The binder covers a patch of helices and neighboring loops on a LysR-family helix-turn-helix regulatory protein from Acinetobacter bohemicus. It is an antibody Fv, numbered here sequentially along each chain. Every structure and effect below is computed by a predictive model, not measured.

Target: MQLNALRYFVMVATTGSFAATAKHFQVPPSSVSRFISGLEQEIGQQLFYRNTRSVRLTEIGENTMSKLGMYLILLISLTSRLQVRVLV

Starting binder: VH: EVQLQQSGAELVRPGALVKLSCKASGFTSDTDQIHWVKQRPEQGLEWIGRIALLVGFAIYDPKFQGKASITADTSSNTAYLQLSSLTSEDTAVYYCARIYIKGLSAAMGYWGQGTSVTVSS VL: DIQMTQSPASLSVSVGETVTITCRASENINNLLAWYQQKQGKSPQLLVYAASSLFDGVPSRFSGSGSGTQYSLKINSLQSEDFGNYYCQHGDSDSPWTFGGGTKLEIK

Structure prediction before any mutation:
Amino acid sequence: MQLNALRYFVMVATTGSFAATAKHFQVPPSSVSRFISGLEQEIGQQLFYRNTRSVRLTEIGENTMSKLGMYLILLISLTSRLQVRVLV
Amino acid sequence: EVQLQQSGAELVRPGALVKLSCKASGFTSDTDQIHWVKQRPEQGLEWIGRIALLVGFAIYDPKFQGKASITADTSSNTAYLQLSSLTSEDTAVYYCARIYIKGLSAAMGYWGQGTSVTVSS
Amino acid sequence: DIQMTQSPASLSVSVGETVTITCRASENINNLLAWYQQKQGKSPQLLVYAASSLFDGVPSRFSGSGSGTQYSLKINSLQSEDFGNYYCQHGDSDSPWTFGGGTKLEIK
Repeated sequence: MQLNALRYFVMVATTGSFAATAKHFQVPPSSVSRFISGLEQEIGQQLFYRNTRSVRLTEIGENTMSKLGMYLILLISLTSRLQVRVLV
Repeated sequence: EVQLQQSGAELVRPGALVKLSCKASGFTSDTDQIHWVKQRPEQGLEWIGRIALLVGFAIYDPKFQGKASITADTSSNTAYLQLSSLTSEDTAVYYCARIYIKGLSAAMGYWGQGTSVTVSS
Repeated sequence: DIQMTQSPASLSVSVGETVTITCRASENINNLLAWYQQKQGKSPQLLVYAASSLFDGVPSRFSGSGSGTQYSLKINSLQSEDFGNYYCQHGDSDSPWTFGGGTKLEIK
């Protein structure tokens, strides 16, 4: 699980926007989408419900966000290589 | 219960800068957002933008880019709206509102009492 | 940007009547529409979200309906406390959130 995928996940979850996340990290929107889809594939579960106008957390996404909340300050402030495992 | 407490009324001169505050109390989630809405006298509602409280990231209506700056203090659950280069067009009541998320839908579920800003020469 | 066209701009009606306020979006908004009530001198209050879902504590005489580009708020058996301004609003992930122009509901 890549640390950047978790950072993108948190940013999309809080802002509700792939475009804002891509702008914040100065990456193409396709990179944000690809990293999050890779995370979903690794877990075997969707983290977001999507339609043409809305992106919202699934129940698994809410659980993942809650578990990341225990490590969130470390992920943001330390910019470290810490790995966060999601057990679903 | 969820409550939003806004700062007091402001009387300011053109060209000045003002910073309004909105303190959220009650339950707080990692996906909380504060939205800011403008209402000029006897007119409708205009959405200014929103801020994701956890990460402190703001999203704006393009027409308020350069006029408005939205920030947050994570330690106090307080959002701020700063308005610069004030003109008579900025005379309005400014509301903050907390997001309500249900399924794929989001709306402004809880509103502060509003802060009146008057710009006069 | 998505434009919300709200009608009528004002209504003068009596207590006990049924009122319908409409909101037209410039494109399909997938039921991502809310209705707000604002009484004179007060903050707006959420009435309906997701086009048809009542917010907690809202009386059942309020109902929202519609899909695609056409949405309505209906108030059955109007009460004296229902007078004020009503706004529709669209919000999605990547567009500015937008309000309709408002409807002033006055007692006749």

Binder residues carry a heavy-chain or light-chain label, and unlabeled residues are the target's. Each candidate is compared with its parent, the best design so far.

## Candidate 1

The first changes are heavy-chain D30Y + F57Y + L104P, one in each heavy-chain binding loop. The aspartate rests on Met65, and the phenylalanine on Met11, Thr15, Ala20 and His24. The leucine touches Tyr49 and Ser54, its backbone hydrogen-bonding to the latter.

Calculations indicate that the set favors complex formation, so it becomes the parent. Heavy-chain Tyr30 extends to Ser66 and Gly69, heavy-chain Tyr57 keeps the same partners, and the proline retains the backbone bond. Broader helix coverage may help, though no change is isolated.

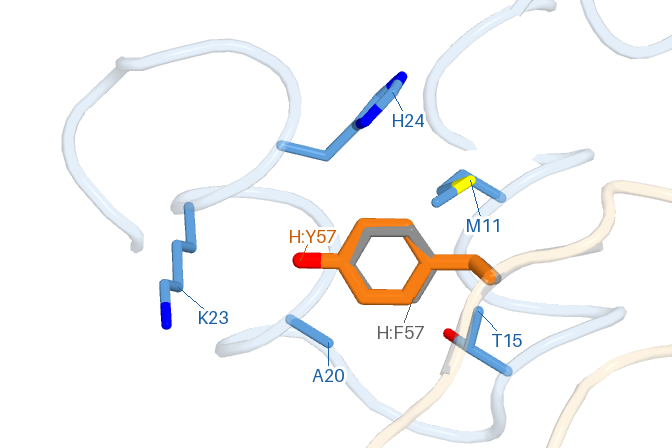
Heavy-chain F57Y, old side chain gray and new orange, with target Met11, Thr15, Ala20 and His24 in blue. Throughout, dashed lines are the polar contacts of just the one model drawn; the description keeps to bonds found in a majority of the models.

## Candidate 2

Heavy-chain Q33R + L54I + I101F replaces a glutamine hydrogen-bonded to the Thr14 and Thr15 backbone, a leucine against Thr14 and Val84, and an isoleucine grazing Arg56.

By the model's reckoning, this is a weaker binder than the parent. The arginine bonds to the Ala13 and Thr14 backbone instead, and the new isoleucine misses Val84. These disturbances may outweigh the phenylalanine's packing against Arg56.

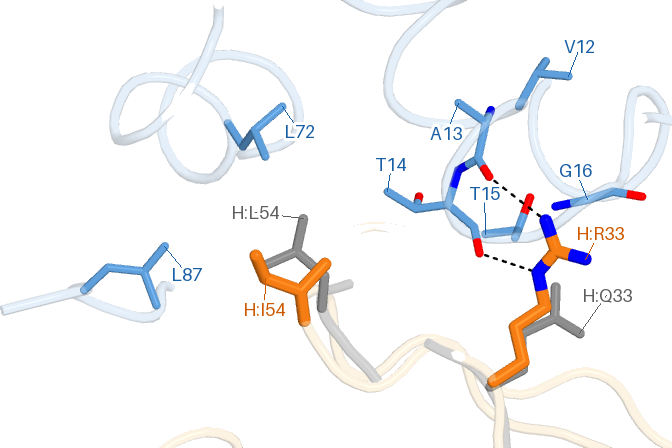
Heavy-chain Q33R + L54I with target Ala13, Thr14 and Thr15.

## Candidate 3

Heavy-chain Y100F comes with light-chain L32V + G91S. Of the old residues, only the CDR-L1 leucine steadily touches the target, at Arg53 and Ser54.

The model says the interface strengthens, and all three carry forward. The valine keeps Arg53, the serine brushes it, and heavy-chain Ala106 now meets Arg56. The fit around this loop may improve, but the contacts offer no clear explanation.

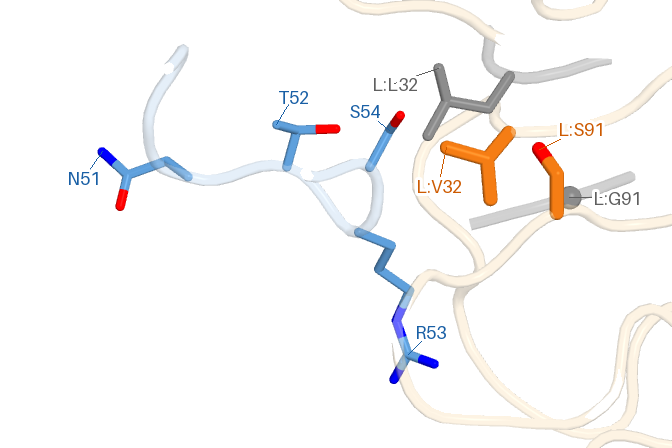
Light-chain L32V + G91S with target Arg53 and Ser54.

## Candidate 4

Next is heavy-chain Y57Q + I59M with light-chain S93Y. In CDR-H2, the tyrosine covers Met11, Thr15 and His24, and the isoleucine Ala20. The CDR-L3 serine hydrogen-bonds to the Arg53 backbone and touches Val55.

Predicted binding worsens sharply. The model cannot place this binder reliably, so there are no new contacts to read. Losing a ring on the helical face and crowding the loop are both plausible causes.

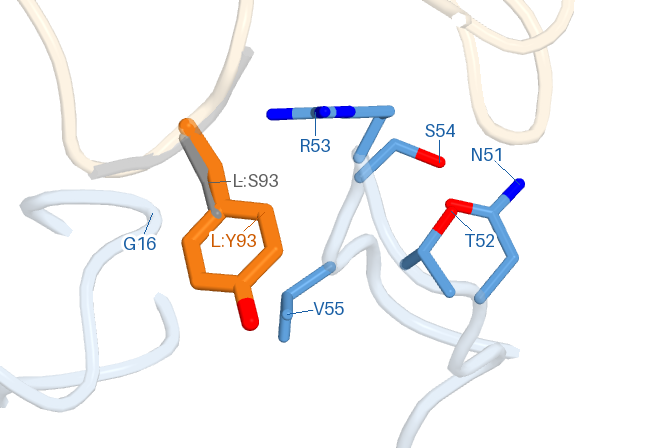
Light-chain S93Y with target Arg53, Ser54 and Val55.

## Candidate 5

Heavy-chain A52M + L54Y enlarges two CDR-H2 residues lying against Thr14, with the alanine also touching Thr15.

The pair is predicted to reduce affinity. The methionine keeps Thr14 and the tyrosine skims Leu72 and Ile73, but the binder shifts and heavy-chain Gln33 loses its bonds to the target backbone. There is probably too little room for this much bulk.

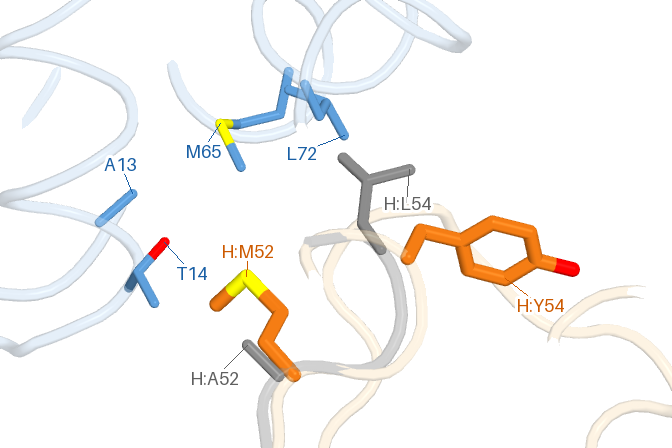
Heavy-chain A52M + L54Y near target Thr14 and Leu72, with the old binder laid onto the new pose.

## Candidate 6

Heavy-chain G103N + A106D alters CDR-H3, where the glycine lightly touches Tyr49, Arg56 and Leu57, and the alanine leans on Arg56.

The calculations favor complex formation with this pair, making it the new parent. The asparagine packs against Arg56, while the aspartate has no lasting contact. A negative charge near that arginine might help, but the contacts, some of which disappear elsewhere, do not settle the matter.

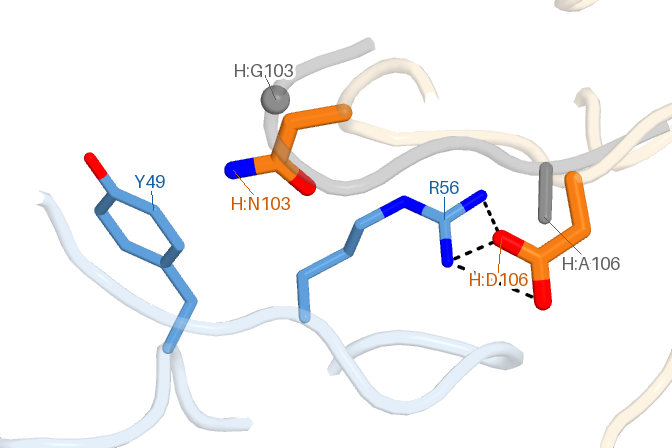
Heavy-chain G103N + A106D with target Tyr49 and Arg56.

## Candidate 7

Heavy-chain Q33T + L54K + K102D replaces the glutamine bonded to Thr14 and Thr15, the leucine against Thr14, Ile73 and Val84, and a lysine with no steady partner.

The model rates this a far weaker binder than the parent. The pose moves, the threonine holds nothing, and the new lysine and aspartate make only glancing contacts. Threonine is probably too short to reach the backbone, and lysine poorly suited to a largely nonpolar patch.

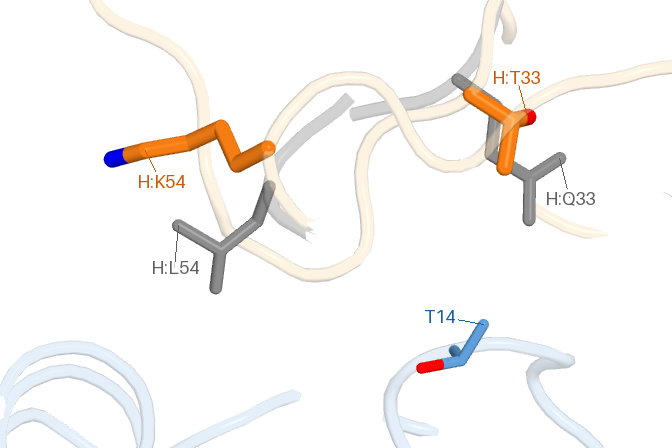
Heavy-chain Q33T + L54K near target Thr14, with the old binder laid onto the new pose.

## Candidate 8

Heavy-chain Y30L + P104D joins light-chain I29L. The tyrosine spans Ser66, Gly69 and Met70, the proline's backbone bonds to Ser54, and the isoleucine just reaches Arg53.

The model says the interface weakens. Heavy-chain Leu30 touches only Met65, while the other two replacements preserve their contacts. Reduced helix coverage is a likely contributor.

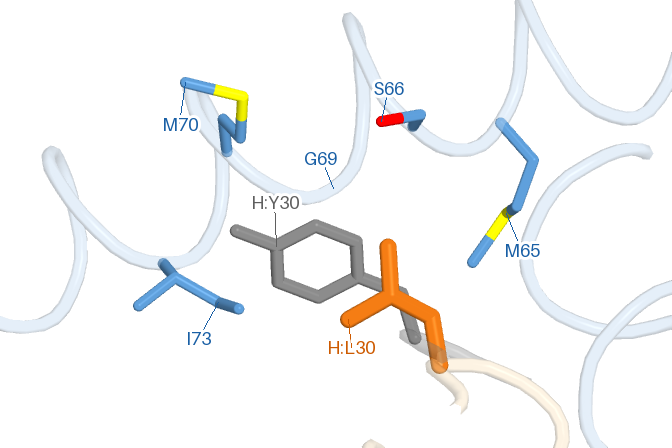
Heavy-chain Y30L with target Met65, Ser66, Gly69 and Met70.

## Candidate 9

Heavy-chain V55A + I101V comes with light-chain E27L. The valine sits against Met11, Thr14 and Val88, the isoleucine has no steady contact, and the CDR-L1 glutamate forms a salt bridge with Arg53.

Computed binding falls steeply. The alanine retains only Met11, the new valine stays unengaged, and the leucine hardly reaches Arg53. Lost packing and lost charge pairing could both matter.

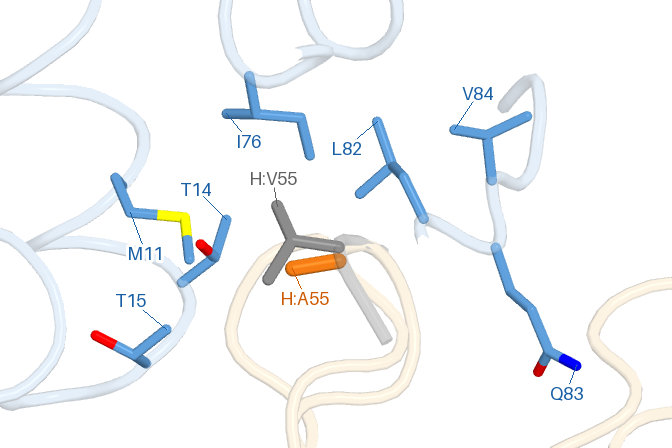
Heavy-chain V55A with target Met11, Thr14 and Thr15.

## Candidate 10

Here heavy-chain T31F + K102A accompanies light-chain S91N. The CDR-H1 threonine lies on Ala13 and Thr14, the lysine is unengaged, and the serine brushes Arg53 and Ser54.

The set is expected to reduce affinity greatly. The phenylalanine touches Ala13, Leu57, Glu62 and Met65 but not Thr14, the asparagine has no steady partner, and heavy-chain Pro104 loses its Ser54 bond. The ring's new contacts apparently cannot make up for those losses.

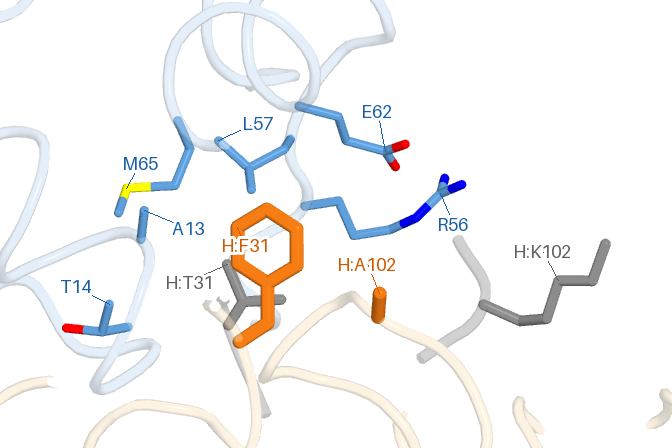
Heavy-chain T31F + K102A with target Ala13, Leu57, Glu62 and Met65.

## Candidate 11

Heavy-chain R50L is combined with light-chain N30F + S93G. The arginine hydrogen-bonds to the Thr15 backbone and the serine to the Arg53 backbone, while the asparagine skims Asn51 and Arg53.

Calculations indicate that this strongly disfavors complex formation. The phenylalanine packs against Arg53, but the leucine only grazes Thr15 and the glycine bonds to Ser17 instead. Giving up both holds on the target backbone is the likely cost.

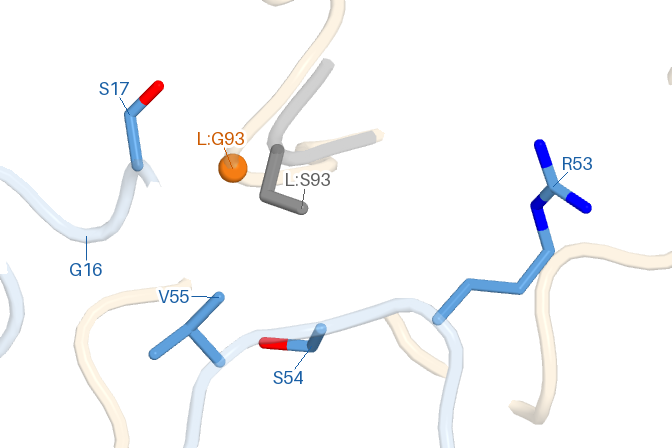
Light-chain S93G with target Ser17, Arg53 and Ser54.

## Candidate 12

Heavy-chain P104F + D106E with light-chain D92N replaces the proline bonded to Ser54, an aspartate without a steady partner, and the CDR-L3 aspartate salt-bridged to Arg53.

By the model's reckoning, this binds far more weakly than the parent. The phenylalanine keeps the bond and adds Tyr49 and Arg56, and the glutamate brushes Ser54 and Val55. The neutral asparagine touches Arg53 without a salt bridge, a plausible source of the drop.

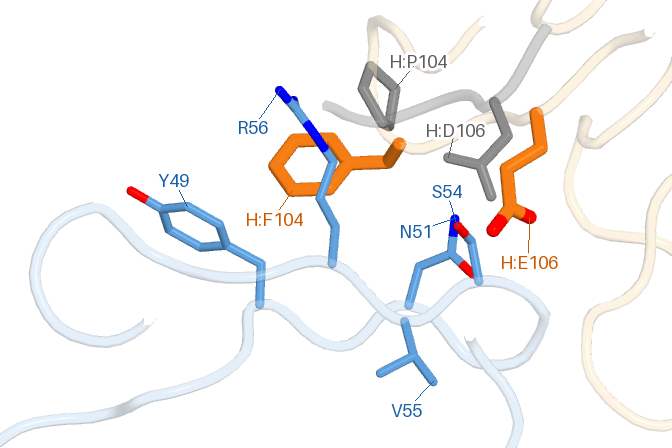
Heavy-chain P104F + D106E with target Tyr49, Ser54 and Arg56.

## Candidate 13

Heavy-chain Y30V + P104F with light-chain D92F changes the tyrosine over Ser66, Gly69 and Met70, the proline at Ser54 and the aspartate paired with Arg53.

The model says the interface weakens greatly. The valine reaches only Met65, heavy-chain Phe104 meets Tyr49 and Arg56 without the Ser54 bond, and light-chain Phe92 lies against Arg53. Packing seems a poor substitute for charge pairing there.

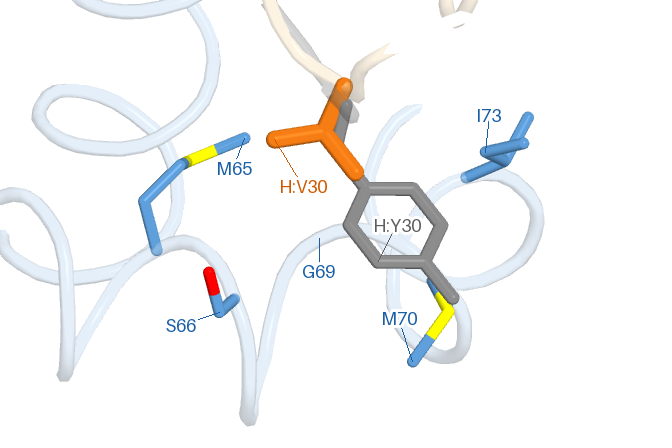
Heavy-chain Y30V with target Met65, Ser66, Gly69 and Met70.

## Candidate 14

Heavy-chain Y30H + P104Y replaces the same helix-covering tyrosine and Ser54-bonded proline, leaving the light chain alone.

Predicted binding worsens. The histidine touches Met65 and Ser66 but misses Gly69 and Met70, while the new tyrosine keeps the bond and adds Tyr49 and Arg56. Heavy-chain Thr31 also leaves Ala13 and Thr14, so a looser hold on the helices may be responsible.

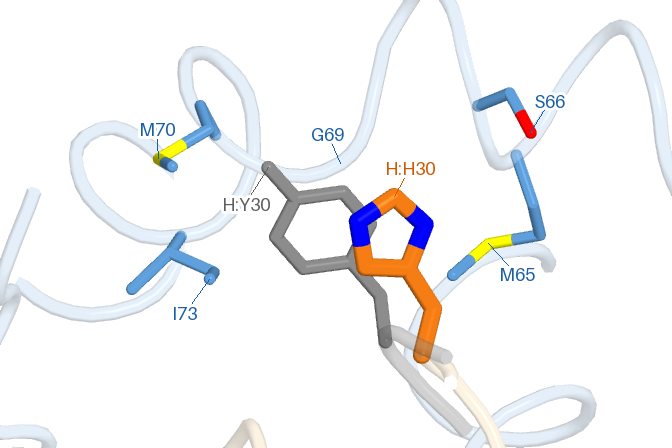
Heavy-chain Y30H with target Met65, Ser66, Gly69 and Met70.

## Candidate 15

Heavy-chain P104G + D106N comes with light-chain N28S. The old proline and asparagine bond through their backbones to Ser54 and Arg53 respectively, and the aspartate has no steady contact.

Modelled affinity drops substantially. Both bonds survive, but heavy-chain Asn103 loses Arg56 and heavy-chain Thr31 loses Ala13 and Thr14. Glycine may loosen a loop that proline stiffens, and the missing negative charge could also count.

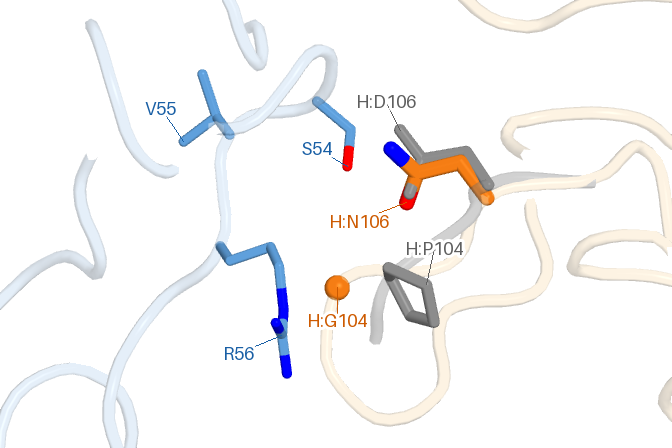
Heavy-chain P104G + D106N near target Ser54, Val55 and Arg56, with the old binder laid onto the new pose.

## What the predictions favor

The best design is candidate 6, with a confidently modelled interface and far better predicted binding than the start. It carries heavy-chain D30Y + F57Y + Y100F + G103N + L104P + A106D and light-chain L32V + G91S.

Final binder: VH: EVQLQQSGAELVRPGALVKLSCKASGFTSYTDQIHWVKQRPEQGLEWIGRIALLVGYAIYDPKFQGKASITADTSSNTAYLQLSSLTSEDTAVYYCARIFIKNPSDAMGYWGQGTSVTVSS VL: DIQMTQSPASLSVSVGETVTITCRASENINNVLAWYQQKQGKSPQLLVYAASSLFDGVPSRFSGSGSGTQYSLKINSLQSEDFGNYYCQHSDSDSPWTFGGGTKLEIK

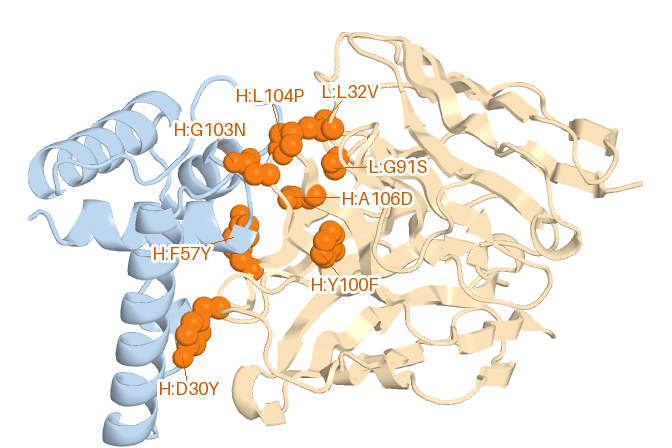
The whole final complex, target pale blue and binder pale orange, with side chains that differ from the start as orange spheres.

Since every candidate bundles changes, preferences at single positions are inferences. On the helices, the predictions favor heavy-chain Tyr30 reaching Gly69, and the long polar side chains of heavy-chain Gln33 and Arg50 bonding to the backbone around Thr15. Around these they favor compact packing from heavy-chain Thr31, Ala52, Leu54 and Val55, plus a ring at heavy-chain position 57.

On the target loop, they favor acidic light-chain Glu27 and Asp92 beside target Arg53, and a small hydrogen-bonding light-chain Ser93. In CDR-H3 they prefer heavy-chain Asn103, Pro104 and Asp106, perhaps for loop shape and charge. They argue against added bulk or lysine beside Thr14, against neutralizing the partners of Arg53, and against trading hydrogen bonds for extra aromatic contact.